Fitting a minibinder to a Nitrospira DUF1902 protein

How do you grip a surface that is greasy in some places and acidic in others? This site on a DUF1902 domain-containing protein from an unclassified Nitrospira mixes leucines, isoleucines and tyrosines with carboxylates and exposed backbone. A binder has to cover the nonpolar parts while replacing the hydrogen bonds that the polar parts make with water.

The target sequence: MKKPASVTLNVLGVREGETWCAIALEMSLLGYGKTFEKAFEDLQETIIAQVTYAIDHHQTIDHIFIPAEPHYFELHARLKSEALKNRFLNRIQSQQTVYRVGSMRVPRIKASSRPEPQPVS

The starting binder, a 92-residue minibinder: MKKSESRRELRRLLRRLRRAYQKYRNKDGFPRSVLREFRRVIREFRKTGSPSARRLLSVYDRKFRKKDTKKLYQRQFRQFFRLVDRLIEDME

Every structure and outcome here is computed rather than measured, and real binding may differ. Each design is made from, and compared with, the best design so far. Residues belong to the binder unless marked as the target's.

The first design combines Y60N, R62H and T69R. In helix 3, Y60 grazes target Q50 and R62 forms salt bridges with target D42 and E45, while loop residue T69 rests on target Y32. Keep or toss, binding-wise?

Prediction: toss; binding worsens sharply. The model finds no convincing placement for the binder. Mostly neutral histidine is plausibly a poor substitute for arginine beside acids, though the other mutations may share the blame.

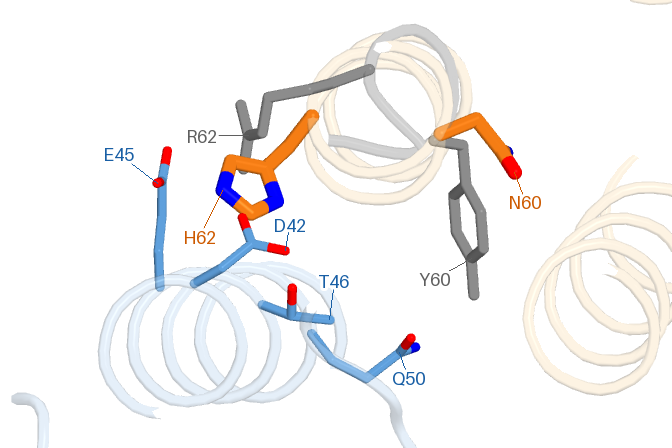
R62H and Y60N on the earlier pose near target D42, E45, T46 and Q50, with old side chains gray, new ones orange and target residues blue. The close-ups each come from a single predicted structure, whose polar contacts are dashed; only those that persist from model to model count as bonds in the text.

Next come T69N, L72Y and Q76G. In the loop, T69 touches target Y32 and L72 touches target C21; in helix 4, Q76 lies against target L30. Do these mutations give better affinity?

Prediction: no, about equal affinity. N69 keeps its neighbor, and the new tyrosine reaches target E16, C21 and L30. G76 hardly touches anything, and Y73 leaves target Y32, so gains and losses may cancel. The starting design stays.

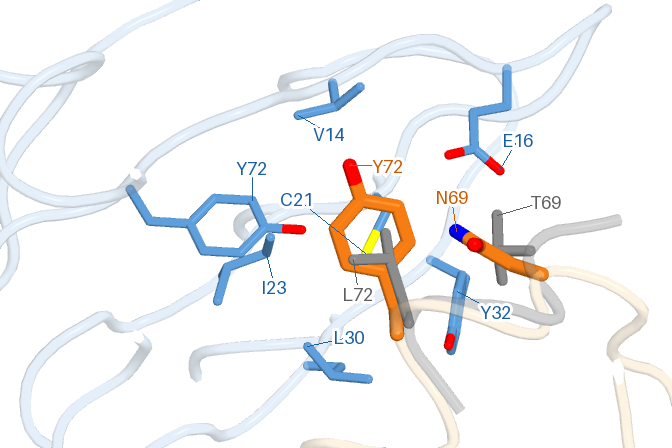
L72Y and T69N near target E16, C21, L30 and Y32.

L56A and V59T both fall in helix 3, where L56 nestles against target A49, Q50 and Y53, and V59 meets target T46. Does the pair weaken or strengthen the grip?

Prediction: it weakens it. T59 still meets target T46, but A56 reaches only target A49. Alanine is probably too short to cover this patch, although threonine's added polarity could also cost something.

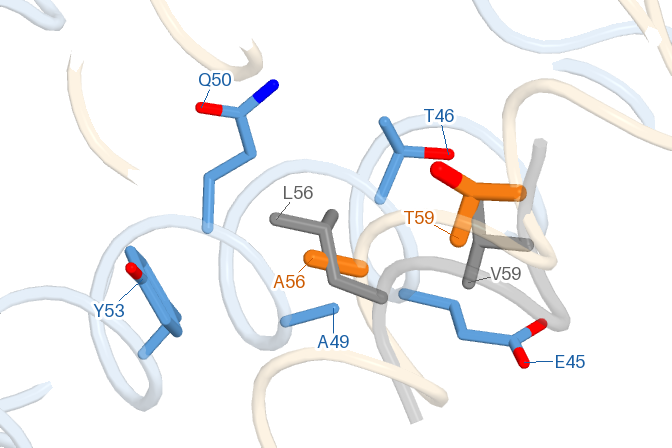
L56A and V59T near target T46, A49, Q50 and Y53.

Now take S52T and R86N. S52, in helix 3, sits against target T52, Y53 and D56 and hydrogen-bonds to that aspartate. R86, in helix 4, bonds to the backbone of target H57. Is the result a weaker binder?

Prediction: not weaker; stronger, in fact. The threonine keeps serine's contacts, and N86 bonds to target H63 instead. An extra methyl group may fit more snugly, or the shorter asparagine may be easier to hold still; the two effects cannot be separated. Both mutations carry forward.

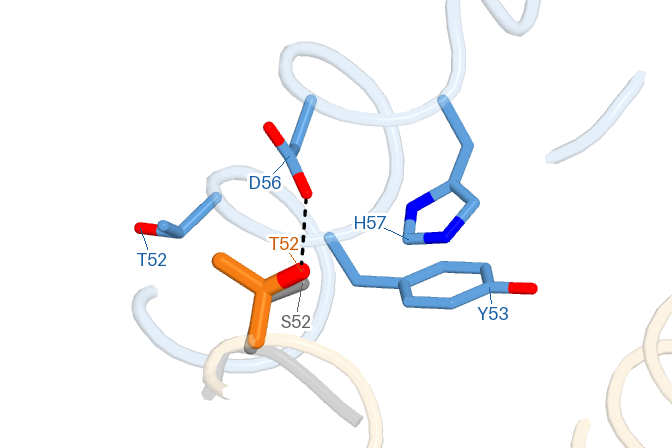
S52T near target T52, Y53, D56 and H57.

The next design has K67L, Q76D and D90N. K67, in helix 3, has no lasting target contact. In helix 4, Q76 now lies on target L29 and L30, and D90 skims target H57. Does affinity improve?

Prediction: yes, by a large margin. The binder shifts, with L67 settling on target Y32 and D76 hydrogen-bonding to it, despite the like charge of target E16 nearby. N90 bonds to target Y53 and rests against target H57 and Q59. Tyrosines welcome both nonpolar cover and polar partners, which likely explains the joint gain. All three mutations join the best design so far.

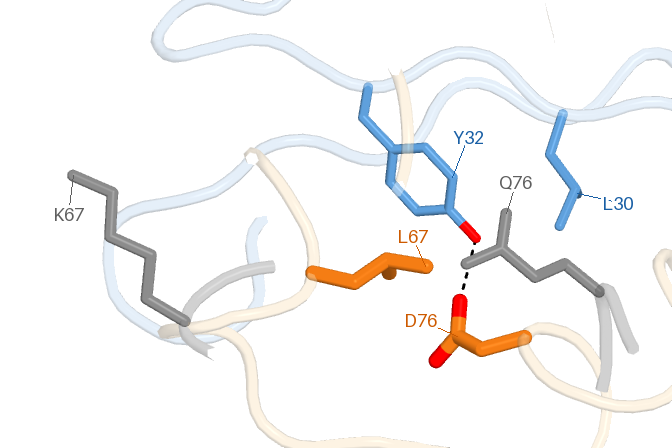
Q76D and K67L near target L30 and Y32, with the old binder laid onto the new pose.

G49A and T69V change loop residues, neither of which has a steady target contact in this pose. Keep or toss?

Prediction: toss; binding worsens. Neither replacement engages the target, so contacts do not explain the loss. The loops may depend on glycine's flexibility or threonine's hydroxyl for their shape.

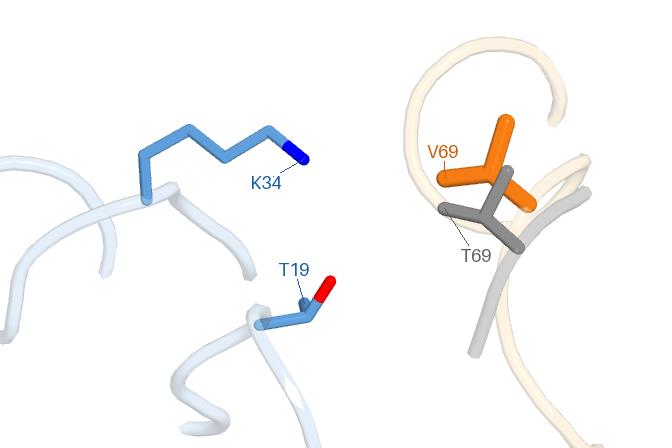
T69V near target T19 and K34.

Consider L56N, R62T and R82L. L56 covers target A49, Q50 and Y53, and R62 pairs with target E45. R82, in helix 4, hydrogen-bonds to the backbone of target M27, H63 and I64 and leans on target I66. Is affinity better with these mutations?

Prediction: no, far poorer. The binder adopts a different pose, with N56 and T62 disengaged and L82 against target P70. Giving up nonpolar packing, a salt bridge and backbone bonds together probably leaves too little to hold the previous arrangement.

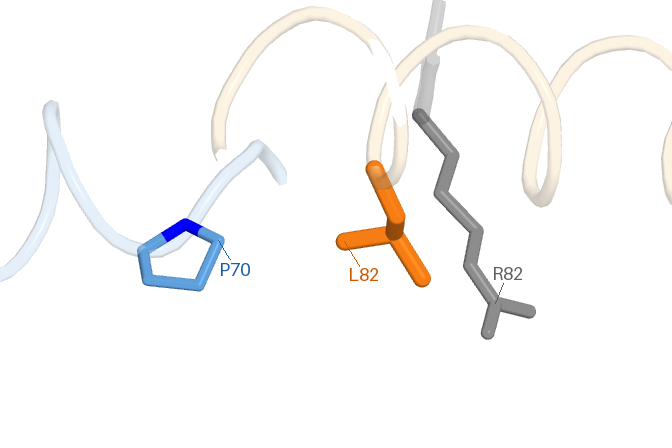
R82L near target P70, with the old binder laid onto the new pose.

K71Y and Y73Q sit in the loop between helices 3 and 4. K71 has no regular partner on the target, while Y73 rests on target E16. Does the grip weaken or strengthen?

Prediction: it weakens. Y71 touches target E16 and G17, and Q73 hydrogen-bonds to that glutamate. However, K70 loses its salt bridge to target E16, and K66 its bond to the backbone of target Y32. The new contacts seem not to repay those losses.

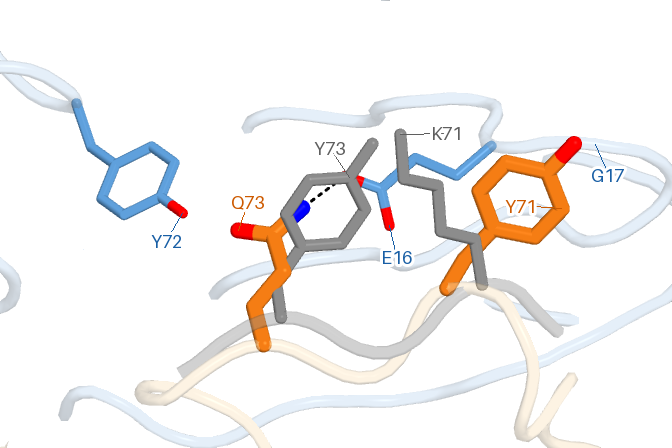
Y73Q and K71Y near target E16, G17 and Y72.

Another design joins K71Y to Q79F and L87V in helix 4. K71 is free of the target, Q79 touches target L30 and hydrogen-bonds to target Y32, and L87 lies on target Y53. Does this make a weaker binder?

Prediction: yes, a weaker binder. V87 keeps its contact and Y71 finds none. F79 meets target L29, L30 and T46 but cannot replace glutamine's hydrogen bond, and K70 again lets go of target E16. Either loss could matter.

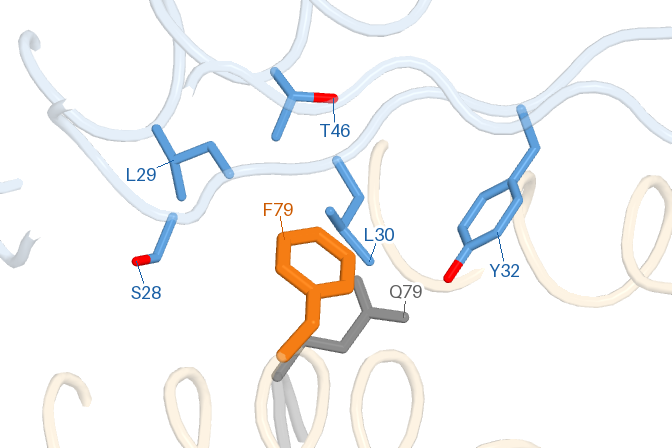
Q79F near target L29, L30, Y32 and T46.

What about K71Y and Q79F with L87 left in place? The mutations again replace an unengaged lysine and the glutamine that meets target L30 and Y32. Does affinity improve?

Prediction: no, affinity drops. F79 touches only target L29, and K70 loses target E16 and T19. L87V is therefore not needed for a decline, though the remaining mutations cannot be told apart.

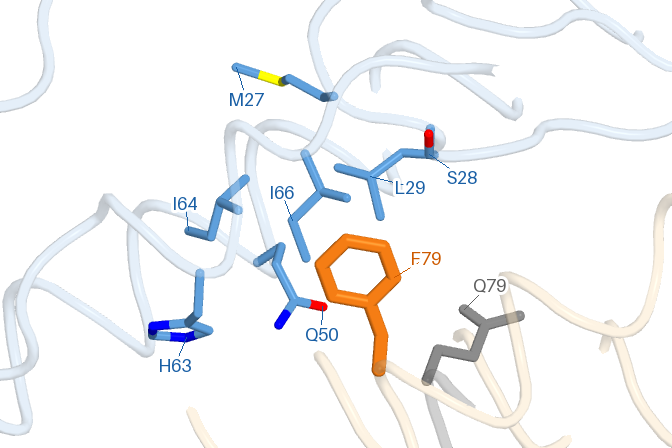
Q79F near target L29, Q50 and I64, with the old binder laid onto the new pose.

Here K71Y comes with L35R, in helix 2. Neither original residue holds steady contact with the target. Keep or toss?

Prediction: toss; binding worsens. The replacements make no steady contact either, but K70 no longer lies against target E16. That recurring loss hints that K71Y unsettles the loop, although L35R could also disturb the binder's own fold.

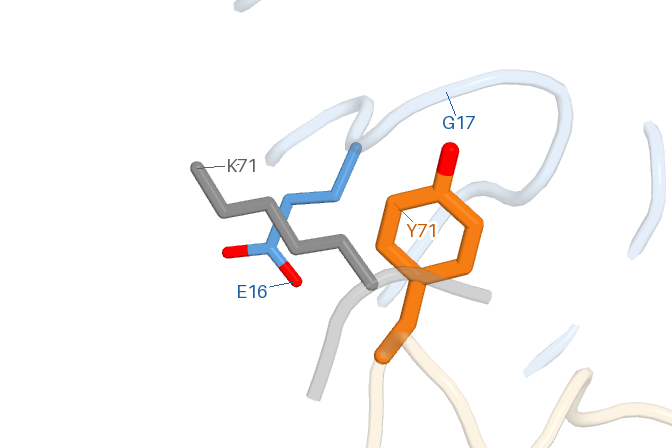
K71Y near target E16 and G17.

L67A and Y73K alter the leucine on target Y32 and the loop tyrosine on target E16. Do they give better affinity than the best design so far?

Prediction: no, much poorer affinity. K73 forms a salt bridge with target E16, but K70 loses its packing there. A67 falls out of contact, and Q79 trades its bond to target Y32 for one to the backbone of target L30. Uncovering the target's tyrosine likely costs more than the new charge pair returns.

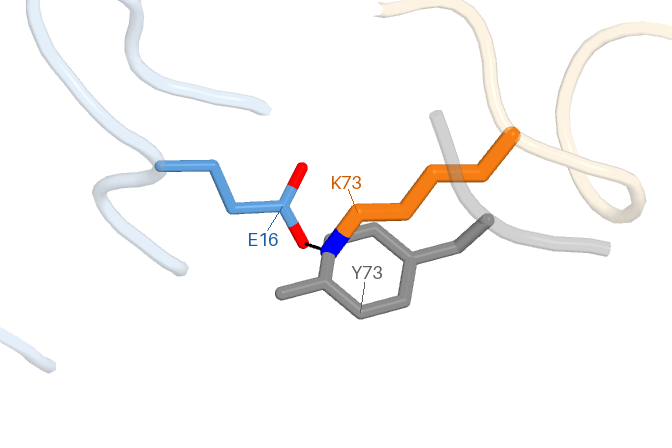
Y73K near target E16.

Now Y73K accompanies T69V and Q79M. Y73 touches target E16, T69 is unengaged, and Q79 meets target L30 and Y32. Is the grip weakened or strengthened?

Prediction: weakened. V69 stays unengaged, and K73 touches target E16 without a salt bridge while K70 loses its own. M79 lies against target L29, L30 and Y32 but gives up the hydrogen bond. As with phenylalanine, nonpolar contact here may not make up for glutamine's amide.

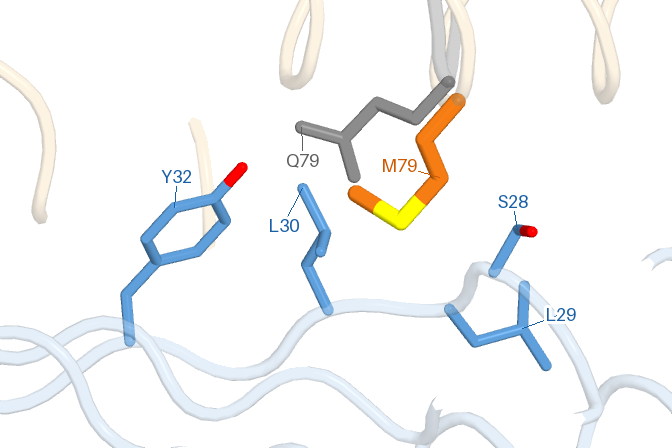
Q79M near target L29, L30 and Y32.

R75Y and R82E replace arginines in helix 4. R75 pairs with target E16, lies across target I23 and L30, and hydrogen-bonds to target Y72. R82 holds the backbone of target M27, H63 and I64. Is this a weaker binder?

Prediction: yes, much weaker. The pose shifts, Y75 moves to target Y32, and E82 only brushes target I66. Tyrosine cannot form the salt bridge, and glutamate cannot donate hydrogen bonds to backbone carbonyls, so both probably hurt.

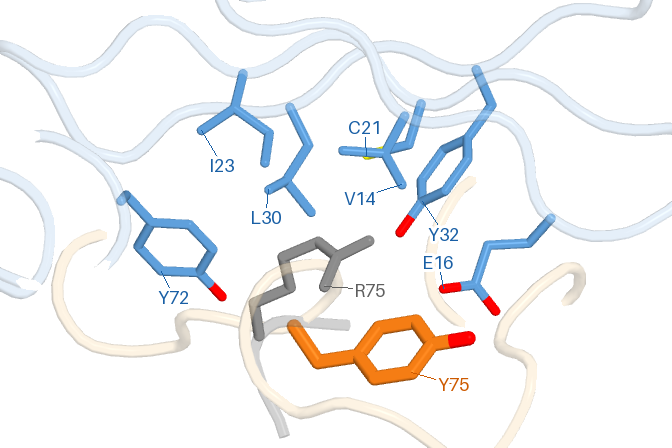
R75Y near target E16, I23, L30, Y32 and Y72.

K66Y, Q79W and R82F bring in aromatic rings. K66, in helix 3, bonds to the backbone of target Y32, Q79 bonds to the same tyrosine, and R82 to the backbone of target M27, H63 and I64. Does affinity improve?

Prediction: no, it drops steeply. In a shifted pose, Y66 touches target T19 and Y32, W79 spreads over target L29, H63, I64 and I66, and F82 makes only glancing contact. The original residues' hydrogen bonds are gone, and added bulk appears to be a poor exchange.

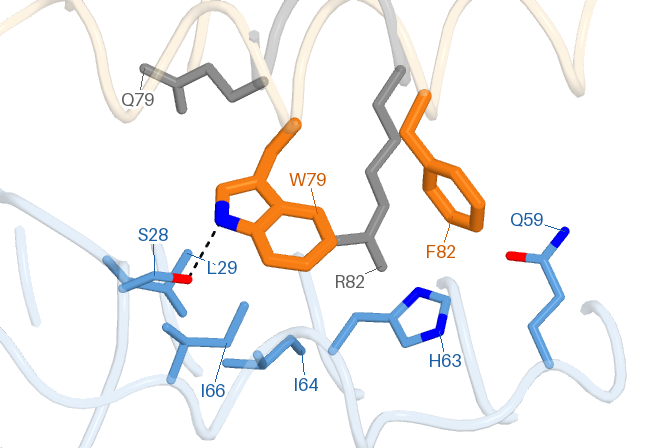
Q79W and R82F near target L29, H63, I64 and I66, with the old binder laid onto the new pose.

N86Q, E89T and N90D cluster at the end of helix 4, where N86 hydrogen-bonds to target Q59, E89 to target H63 and N90 to target Y53. Keep or toss?

Prediction: toss; binding worsens. Q86 bonds to target Q50, Q59 and H63, and D90 to target Y53 and H57, while T89 loses target H63. So rich a network does not readily explain the decline; perhaps burying these polar groups costs more than their bonds return.

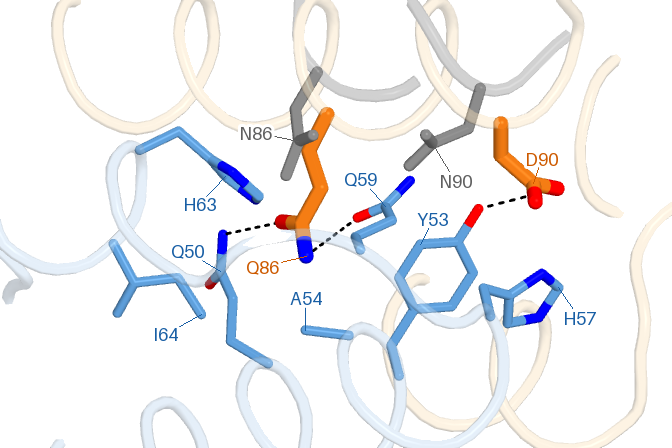
N86Q and N90D near target Q50, Y53, H57, Q59 and H63.

L56A and R82Y change the leucine on target A49, Q50 and Y53 and the arginine that holds the backbone of target M27, H63 and I64. Is affinity better?

Prediction: no, far poorer. No reliable pose emerges. The likely reason is that helices 3 and 4 each lose an anchor at once.

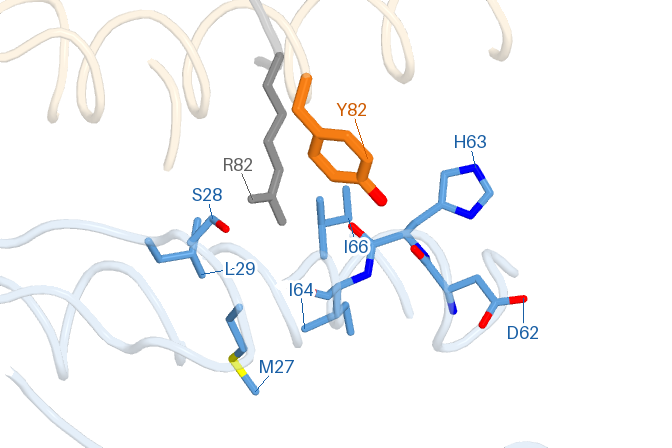
R82Y on the earlier pose near target M27, H63, I64 and I66.

Take K71N, R75Y and D76G. K71 is unengaged, R75 spans target E16, I23, L30 and Y72, and D76 hydrogen-bonds to target Y32. Does the grip weaken or strengthen?

Prediction: it weakens greatly. N71 touches target E16 and G76 bonds to target Y32 through its backbone, but Y75 only skims the surface. With K70's salt bridge also gone, target E16 loses its positive partners, which probably outweighs the relief from removing the nearby aspartate.

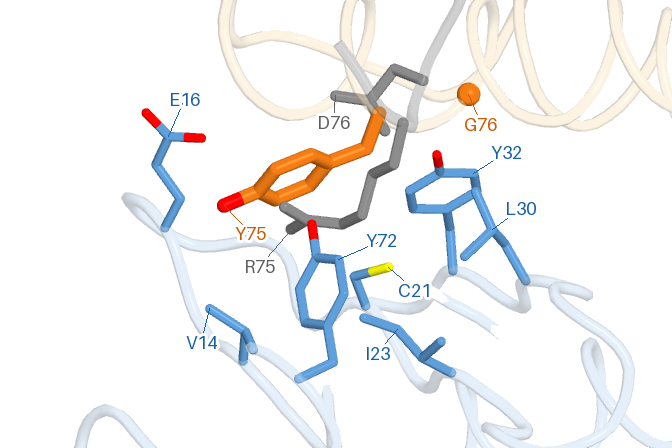
R75Y and D76G near target E16, I23, L30, Y32 and Y72.

The best design overall carries S52T, K67L, Q76D, R86N and D90N. It has a confidently modelled interface and is predicted to bind far better than the start.

Its sequence: MKKSESRRELRRLLRRLRRAYQKYRNKDGFPRSVLREFRRVIREFRKTGSPTARRLLSVYDRKFRKLDTKKLYQRDFRQFFRLVDNLIENME

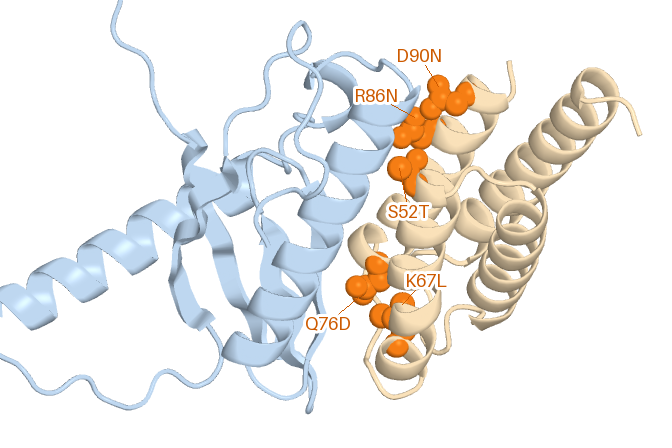
The final complex, with the target pale blue, the binder pale orange and side chains that differ from the start as orange spheres.

So what does this target want? Mutations always came in groups, so individual roles are inferences. The predictions favor leucine-sized nonpolar side chains at binder position 56, against target A49, Q50 and Y53, and at 67, against target Y32. They favor polar partners for that same tyrosine in D76 and Q79, with K66 bonding to its backbone.

They also favor positive charge facing the target's acids: R62 at target E45, K70 and R75 at target E16, and the never-mutated K63 at target D42. Position 82 appears to need arginine's long reach and hydrogen-bond donors for the backbone of target M27, H63 and I64. Toward the target's helical patch around Y53 and Q59, compact polar residues do well, namely T52, N86 and N90.

The predictions argue against shrinking the interface leucines, trading the anchoring arginines or Q79 for rings or greasy side chains, and assuming that loop residues such as K71 are free to change just because they do not touch the target.